# Tuning an antibody Fv against a UPF0033 domain

The target is a UPF0033 domain-containing protein from unclassified Candidatus Rokubacteria, possibly a single domain of it. Its binding site spans a largely hydrophobic loop and adjoining helix, flanked by charged side chains. The binder is an antibody Fv, with heavy (HC) and light (LC) chains each numbered sequentially. All structures and binding effects here are predicted, not measured.

Target: MPVMADRKIDCVGLFCPVPILRVRDALRHMQPGQVLEMVSDDPAAPADMQSWAARSGHELVASDRHGPVFRFVVRKSR

Starting design: VH: EVKLVESGGGLVKPGGSLKLSCAASGFTFSDSWMSWVRQSPEKRLEWVAEVYLDNEFTYYPDTVTGRFTISRDNAKNILYLEMSSLRSEDTAMYYCTRFLDIGGRILGFDYWGQGTLVTVSA VL: DILLTQSPASLSASVGETVTITCRASENIRSRLAWYQQKQGKSPQLLVYNGDTLEEGVPSRFSGSGSDTQFSLKINTLQPEDFGTYYCQHRYSKVTTFGGGTKLEIK

Computed backbone of the complex, before any changes:
């Protein structure tokens, strides 16, 4: 079943580390258990998001690709 | 007024090490994406390192990965480049640079220091 | 990596002439190209970013144009202070690349 996002941010056209910083900022204003969707067209984004999620303790719920665009779904853990 | 002043260049033998410094003033250093760009004797420009935030994000081209380390001291407004296993191909003028950042888009280098010369020779 | 190919490698022109130098990208980079001027004995200086936007303080005789894979820098009514080397530059993902340069000599 698809996870419905509580917030969505569009990072197409932004290169690392900017998408990660936008995710951190958005999560700062969200509640634990809430879900953030972010899209990016930076080819380094999948690896960077995996590494960042592991470091931050937030859950990377989904990591998908549709053509040149990558979609990430992150659940705030705390 | 933005100022970037490099130092620490010099003559070094192949296999040697050197640490460059860049003193920054006139802008909020901790908020800026900083970089090192070198220019060979043939006048070719090559980006060699960049750092953002408090050393949280660093990037390098394959030509220097594993040999060069960029870092910054945000309390002192100093950017560093530690170079090891130096080769003759590393001979260049090394410039401290600041990225132009508009709305999260990184658009080029809007400020350059005067450079510090590194010569790698037997 | 995206390769930037500048042409010509060098050119000579007289004061008062109009010159155009080009930068070709190996892939579509939209408008994300910057131009630099380096005068003899000086560090490079930003002239144009985002393909066509002049940096503050750059004379209006300079103009950038192009998109996708083909870019040009035009210098109208060449002045003695315009001699030097011109570089294009692009950043893609985590990698920054420069063109090989175009040396402009004033007759």
């Amino acid at each position: 079943m698809p996870v419905m996002a509580d917030r969505k941010i569009d990072c197409v056209g932004l290169f690392c580390p900017v998408p990660i910083l936008r995710v951190r900022d958005a999560l700062r204003h969200m509640q634990p258990g809430q879900v953030l969707e972010m899209v990016s067209d930076d080819p380094a984004a999948p690896a960077d998001m995996q590494s960042w999620a592991a470091r931050s303790g937030h859950e990377l719920v989904a990591s998908d690709r549709h053509g040149p665009v990558f979609r990430f779904v992150v659940r705030k853990s705390r | 007024e933005v100022k970037l002043v490099e130092s620490g260049g010099g003559l070094v033998k192949p296999g040697g090490s050197l640490k460059l410094s860049c003193a920054a003033s006139g802008f909020t250093f901790s908020d800026s994406w900083m970089s090192w760009v070198r220019q060979s004797p043939e006048k070719r420009l090559e980006w060699v390192a960049e750092v953002y935030l408090d050393n949280e994000f660093t990037y390098y081209p394959d030509t220097v990965t594993g040999r060069f380390t960029i870092s910054r001291d945000n309390a002192k407004n100093i950017l560093y480049l530690e170079m090891s296993s130096l080769r003759s191909e590393d001979t260049a003028m090394y410039y401290c640079t600041r990225f132009l950042d508009i709305g999260g888009r990184i658009l080029g280098f809007d400020y350059w220091g005067q450079g510090t010369l590194v010569t790698v020779s037997a | 990596d995206i390769l930037l190919t500048q042409s010509p490698a060098s050119l000579s022109a007289s004061v008062g002439e109009t010159v155009t130098i080009t930068c070709r990208a190996s892939e579509n980079i939209r408008s994300r190209l910057a131009w630099y001027q380096q005068k003899q004995g000086k560090s490079p200086q930003l002239l144009v970013y985002n393909g066509d936007t002049l940096e503050e303080g750059v004379p209006s005789r300079f103009s950038g144009s192009g998109s996708d894979t083909q870019f040009s820098l035009k210098i109208n009514t060449l002045q003695p202070e315009d001699f030097g080397t011109y570089y294009c530059q692009h950043r893609y993902s985590k990698v920054t690349t420069f063109g090989g340069g175009t040396k402009l000599e004033i007759k």

Binder residues carry HC or LC, and unprefixed residues belong to the target. Each variant is built on, and compared with, the best design so far.

## 1. HC G103F and LC S93W/K94L

Where does this variant stand in predicted binding? Far behind the starting design, with no reliable pose.

Originally, the HC G103 backbone hydrogen-bonds to R22, LC S93 hydrogen-bonds to D42 and touches P43, and LC K94 pairs with D48 while contacting C16 and A44. Bulky hydrophobic replacements probably suit these polar partners poorly, though no swap is isolated.

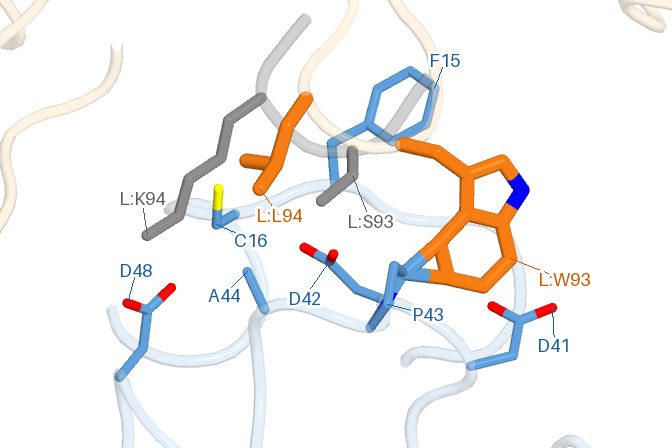
LC S93W/K94L near D42, P43 and D48, with old side chains gray, new ones orange and target residues blue. Here and below, any dashes link polar atoms that lie close in one sampled model; a bond that most other predictions lack is treated as absent in the text.

## 2. HC Y52M/E56Q and LC R32D

Is predicted binding increased, decreased or unchanged? Sharply decreased, and the complex cannot be placed with confidence.

HC Y52 rests on L21, HC E56 forms a salt bridge with R24, and LC R32 contacts F15 and the G13 backbone. Removing a ring, neutralizing an acid and reversing a charge could each contribute.

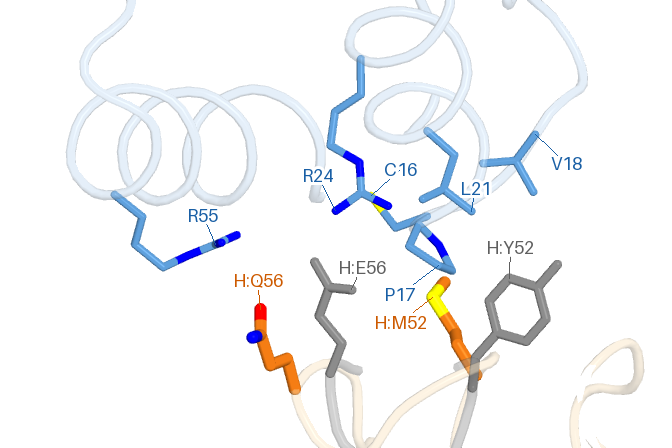
HC Y52M/E56Q near L21 and R24, overlaid on the earlier pose.

## 3. HC Y52F/F57L/R105P

Do these swaps tighten or loosen the modelled complex? They loosen it greatly, leaving its arrangement uncertain.

HC Y52 and HC F57 share L21, with the latter also covering P17. HC R105 lies against G13 and L14, hydrogen-bonding to the G13 backbone. Leucine offers no flat face and proline may distort CDR-H3, but their effects cannot be separated.

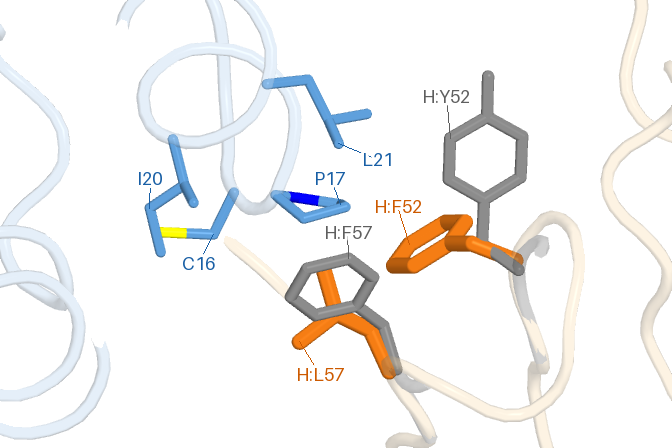
HC Y52F/F57L near P17, I20 and L21, overlaid on the earlier pose.

## 4. LC Y92F

Should this variant bind worse than the best design so far? No, it is expected to bind about the same, and is not kept.

Phenylalanine sits against F15 and P43 just as tyrosine does. This CDR-L3 contact apparently needs no hydroxyl.

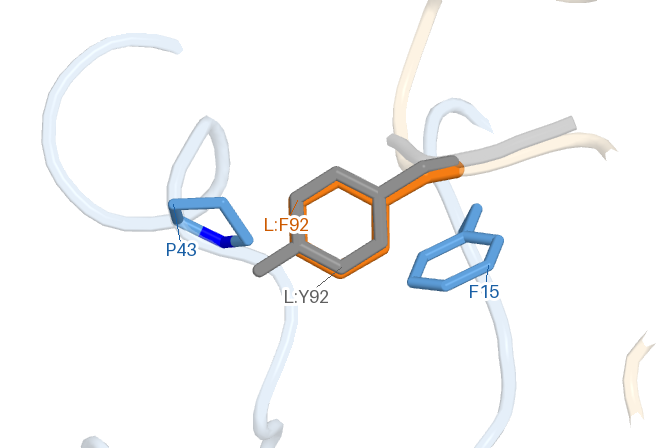
LC Y92F beside F15 and P43.

## 5. HC R105K

Does binding get worse or better? Most likely neither, by the prediction, so arginine stays.

Lysine retains the contact with L14 but gives up G13, including the backbone hydrogen bond. That bond seems dispensable when a long, positive side chain remains.

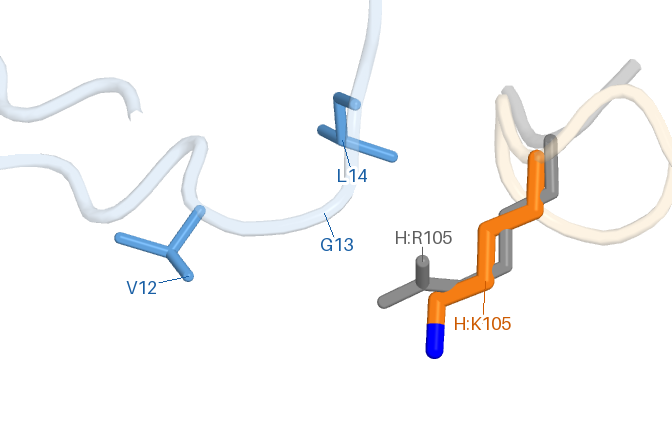
HC R105K beside V12, G13 and L14.

## 6. HC Y52R/L53I/F57W

How does this variant compare in predicted binding? It falls far behind, and no trustworthy pose emerges.

All three original CDR-H2 residues contact L21, and HC F57 also meets P17. Adding a charge, a beta branch and a larger ring together may spoil the fit around this hydrophobic patch.

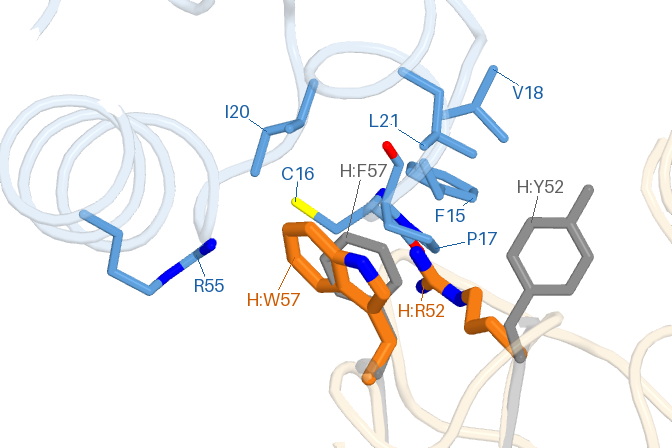
HC Y52R/F57W near P17, I20 and L21, overlaid on the earlier pose.

## 7. HC G104L and LC R32H/Y92W

What happens to predicted binding? It decreases, and the binder's placement becomes doubtful.

HC G104 only grazes L14, V18 and R22, but leucine could crowd them or restrict the loop. Histidine may not reach the G13 backbone as LC R32 does, and tryptophan enlarges the ring facing F15 and P43. Any of these could matter.

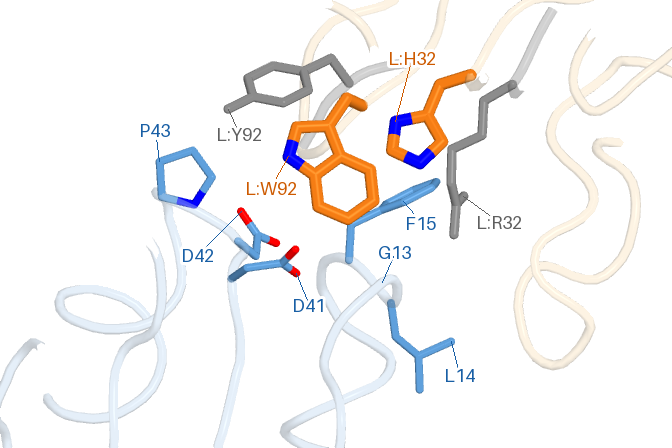
LC R32H/Y92W near G13, F15 and P43.

## 8. LC S93G

Does this swap tighten or loosen the modelled complex? It loosens it substantially, with no dependable pose.

Glycine removes the side chain that hydrogen-bonds to D42 and touches P43, and makes CDR-L3 more flexible. Since this swap stands alone, the small polar serine looks important.

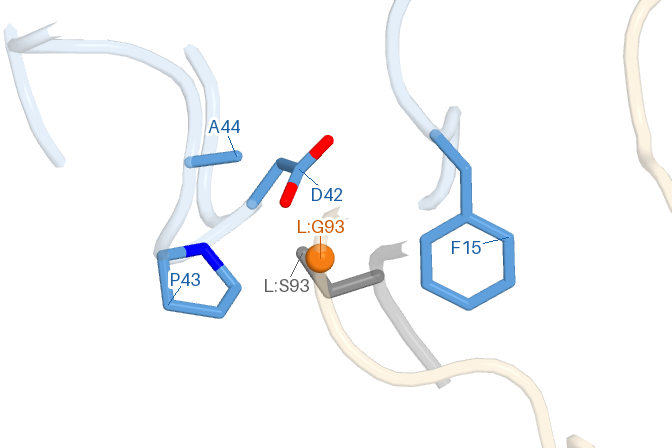
LC S93G near D42 and P43.

## 9. HC F57Y/G103F/R105I

Should this variant bind worse? Yes, it is predicted to, and it adopts a different pose.

HC Y57 has no stable target contact. HC F103 trades R22 for a backbone hydrogen bond to K8 and a surface including V39, H66 and F70. HC I105 leaves G13 and L14 for D10, V12 and V39. These new contacts apparently fail to make up for the original ones.

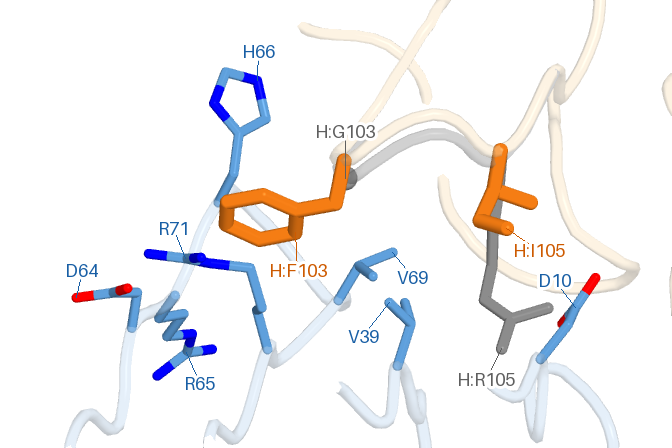
HC G103F/R105I near D10, V39 and H66, with the old binder overlaid on the new pose.

## 10. LC Y92W

Does predicted binding get worse or better? Most likely neither, so the starting design remains.

Tryptophan keeps F15 and exchanges P43 for G13, L14 and D41. The position accepts a larger aromatic without benefit, suggesting that variant 7 suffers from its other swaps or from the combination.

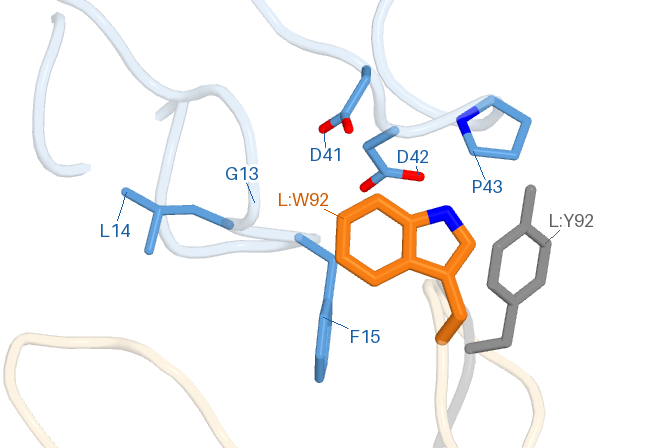
LC Y92W near G13, L14, F15, D41 and P43.

## 11. LC Y92D

Where does this variant stand in predicted binding? Behind the best design so far, without a convincing pose.

Aspartate removes the ring against F15 and P43 and introduces negative charge near acidic D41 and D42. With tyrosine, phenylalanine and tryptophan all tolerated, an aromatic surface is probably what counts.

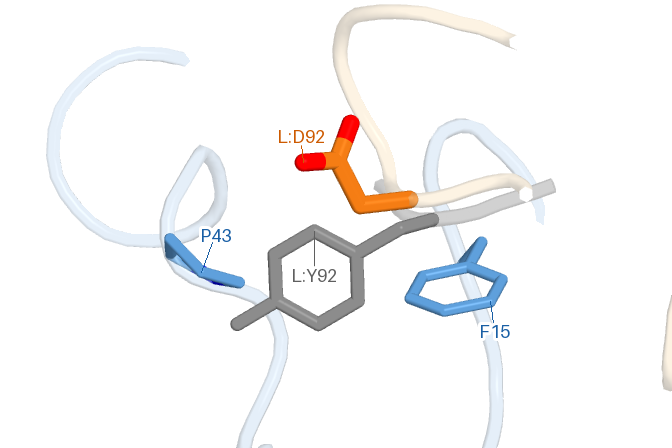
LC Y92D beside F15 and P43.

## 12. HC W33F/L53D and LC Y92F

Is predicted binding increased, decreased or unchanged? Greatly increased, and all three swaps are carried forward.

HC W33 contacts C16 and P17, whereas HC F33 meets L21. HC D53 exchanges leucine's contact with L21 for a salt bridge to R24, despite nearby acidic D25. LC F92 keeps F15 and P43. Elsewhere, HC D54 also pairs with R24 and HC F57 gains R24 and W52, while HC Y59 loses C16 and LC K94 loses A44.

Because LC Y92F alone is neutral, the HC swaps probably drive the gain, perhaps by surrounding R24 with acids and repacking L21. Neither is isolated.

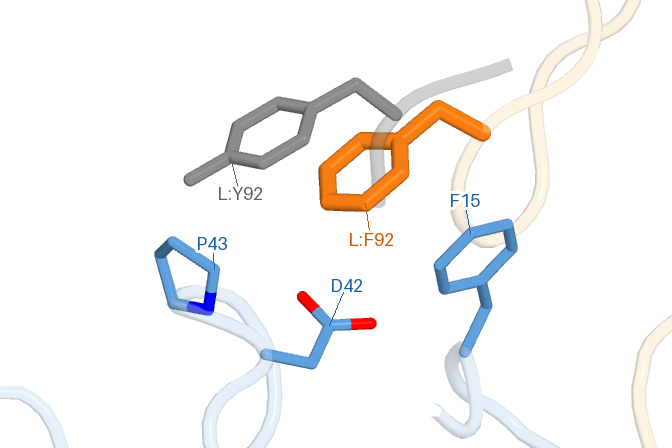
LC Y92F near F15, D42 and P43.

## 13. HC F57E/I106V and LC S93L

Do these swaps tighten or loosen the modelled complex? They loosen it severely, and its geometry is unresolved.

Glutamate replaces a ring lying against I20, L21, R24 and W52. Valine shortens the HC side chain contacting V18, and leucine cannot reproduce the hydrogen bonds from LC S93 to D42 and the C16 backbone. Lost packing and lost polar contacts may both contribute.

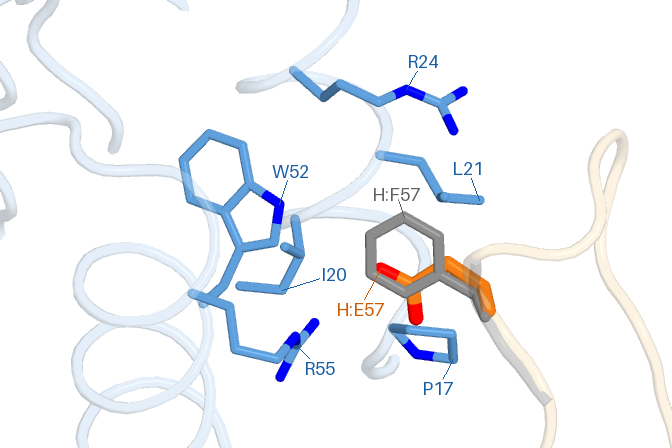
HC F57E near I20, L21, R24 and W52, overlaid on the earlier pose.

## 14. HC G103Y

Should this variant bind worse than the best design so far? Yes, far worse in the prediction.

Glycine's backbone hydrogen bond to R22 disappears, and tyrosine merely brushes that residue. CDR-H3 may need glycine's small size or backbone freedom here, which also fits both variants containing HC G103F.

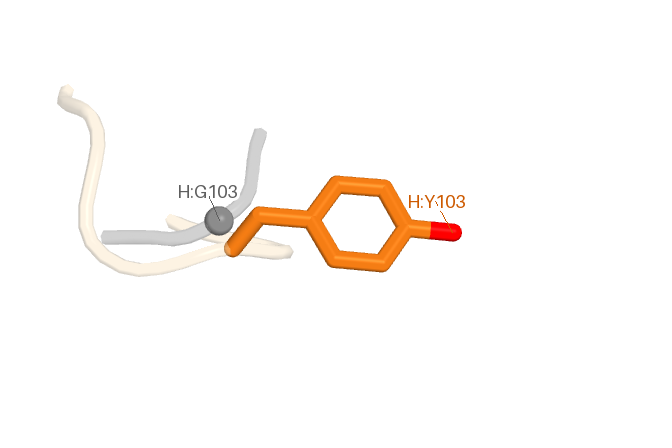
HC G103Y, with no target residue close enough to draw.

## 15. LC I29Y

Does predicted binding get worse or better? Better, most likely, and the swap is kept.

Neither residue at this CDR-L1 position contacts the target consistently. Elsewhere, HC Y59 regains C16, LC K94 regains A44 and LC R91 picks up F15. HC D53 is no longer close to D25, while HC Y52 loses L21 and HC F57 loses R24. Direct contacts do not explain the gain, though tyrosine may adjust how the loops sit.

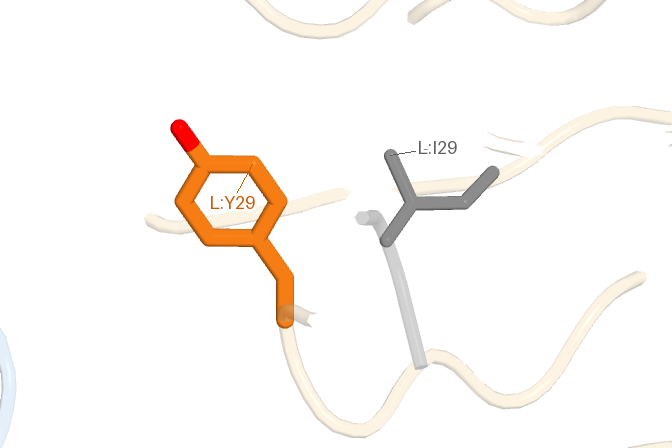
LC I29Y, with no target residue close enough to draw.

## 16. HC F33L

How does this variant compare in predicted binding? It trails the best design so far.

Phenylalanine reaches L21, but leucine makes no lasting target contact, and a new contact between LC S93 and P43 does not compensate. This CDR-H1 position seems to need the reach of a ring.

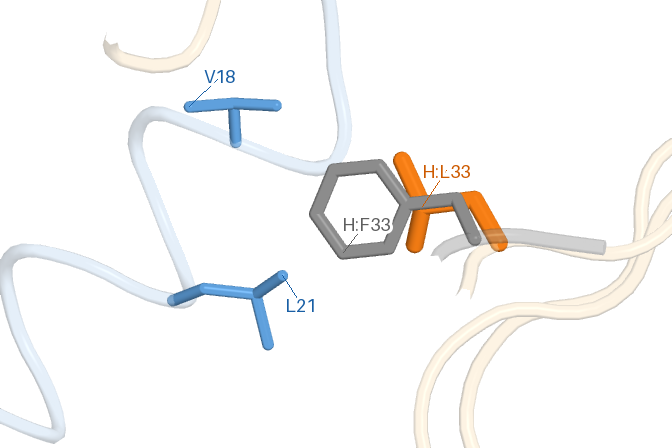
HC F33L near V18 and L21.

## 17. HC Y59R

What happens to predicted binding? It decreases.

Tyrosine covers C16 and P17 and hydrogen-bonds to D48. Arginine makes only a hydrogen bond to the C16 backbone, with no salt bridge to D48. HC Y52 regains L21 and LC R32 bonds to the G13 backbone, but these apparently cannot replace tyrosine's combination of ring and hydroxyl.

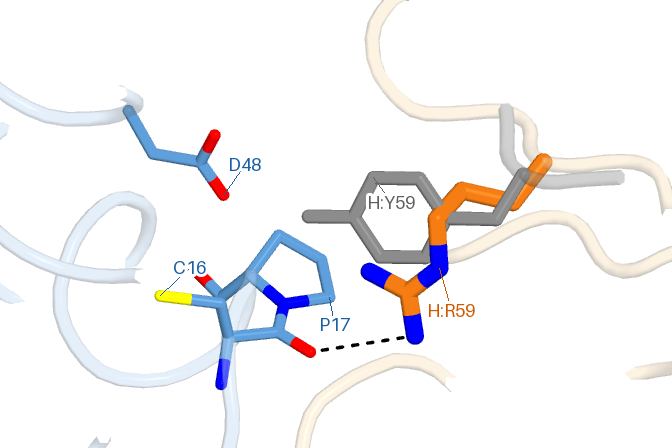
HC Y59R near C16, P17 and D48.

## 18. HC F57I

Does this swap tighten or loosen the modelled complex? It loosens it greatly.

Phenylalanine spans P17, I20 and L21, while isoleucine retains only P17. Hydrophobicity alone seems insufficient. The leucine, tryptophan, tyrosine and glutamate replacements also fare poorly, although only in combinations, consistent with a close fit for phenylalanine.

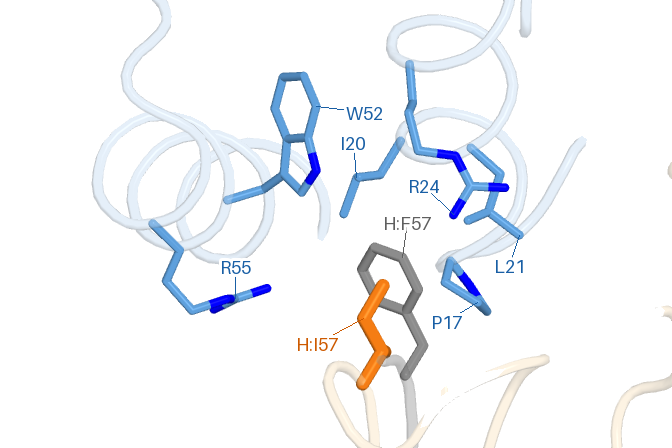
HC F57I near P17, I20 and L21.

## The resulting design and the target's preferences

The best design overall is variant 15, carrying HC W33F/L53D and LC I29Y/Y92F. It is predicted to bind far better than the start, with moderate confidence in its interface.

Final design: VH: EVKLVESGGGLVKPGGSLKLSCAASGFTFSDSFMSWVRQSPEKRLEWVAEVYDDNEFTYYPDTVTGRFTISRDNAKNILYLEMSSLRSEDTAMYYCTRFLDIGGRILGFDYWGQGTLVTVSA VL: DILLTQSPASLSASVGETVTITCRASENYRSRLAWYQQKQGKSPQLLVYNGDTLEEGVPSRFSGSGSDTQFSLKINTLQPEDFGTYYCQHRFSKVTTFGGGTKLEIK

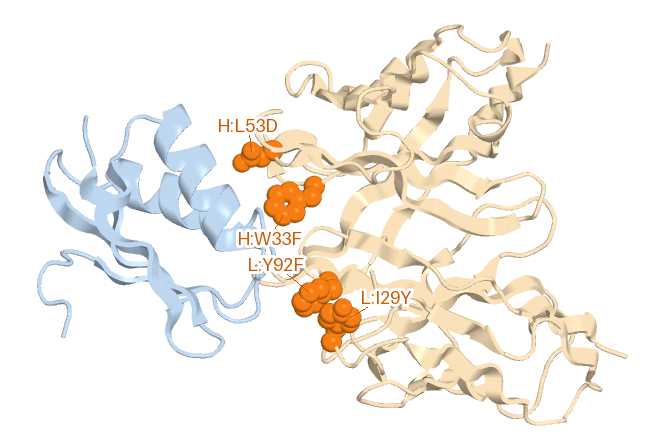
The whole final complex, with the target pale blue, the binder pale orange and side chains that differ from the start as orange spheres.

The predictions favor aromatic cover over the target's hydrophobic loop and helix: phenylalanine at HC 57 across P17, I20 and L21, phenylalanine at HC 33 against L21, tyrosine at HC 59 over C16 and P17, and an aromatic at LC 92 against F15. Tyrosine at LC 29 appears to help indirectly.

Around this patch, they favor matched polar partners. LC S93 bonds to D42, and the HC G103 backbone bonds to R22. Acidic HC D53 and HC E56 pair with R24, and LC K94 pairs with D48, although these charges are varied only alongside other swaps.

The modelled results argue against aliphatic replacements at HC 33 and HC 57, arginine at HC 59, an acid at LC 92, bulk at HC 103, and giving up serine at LC 93.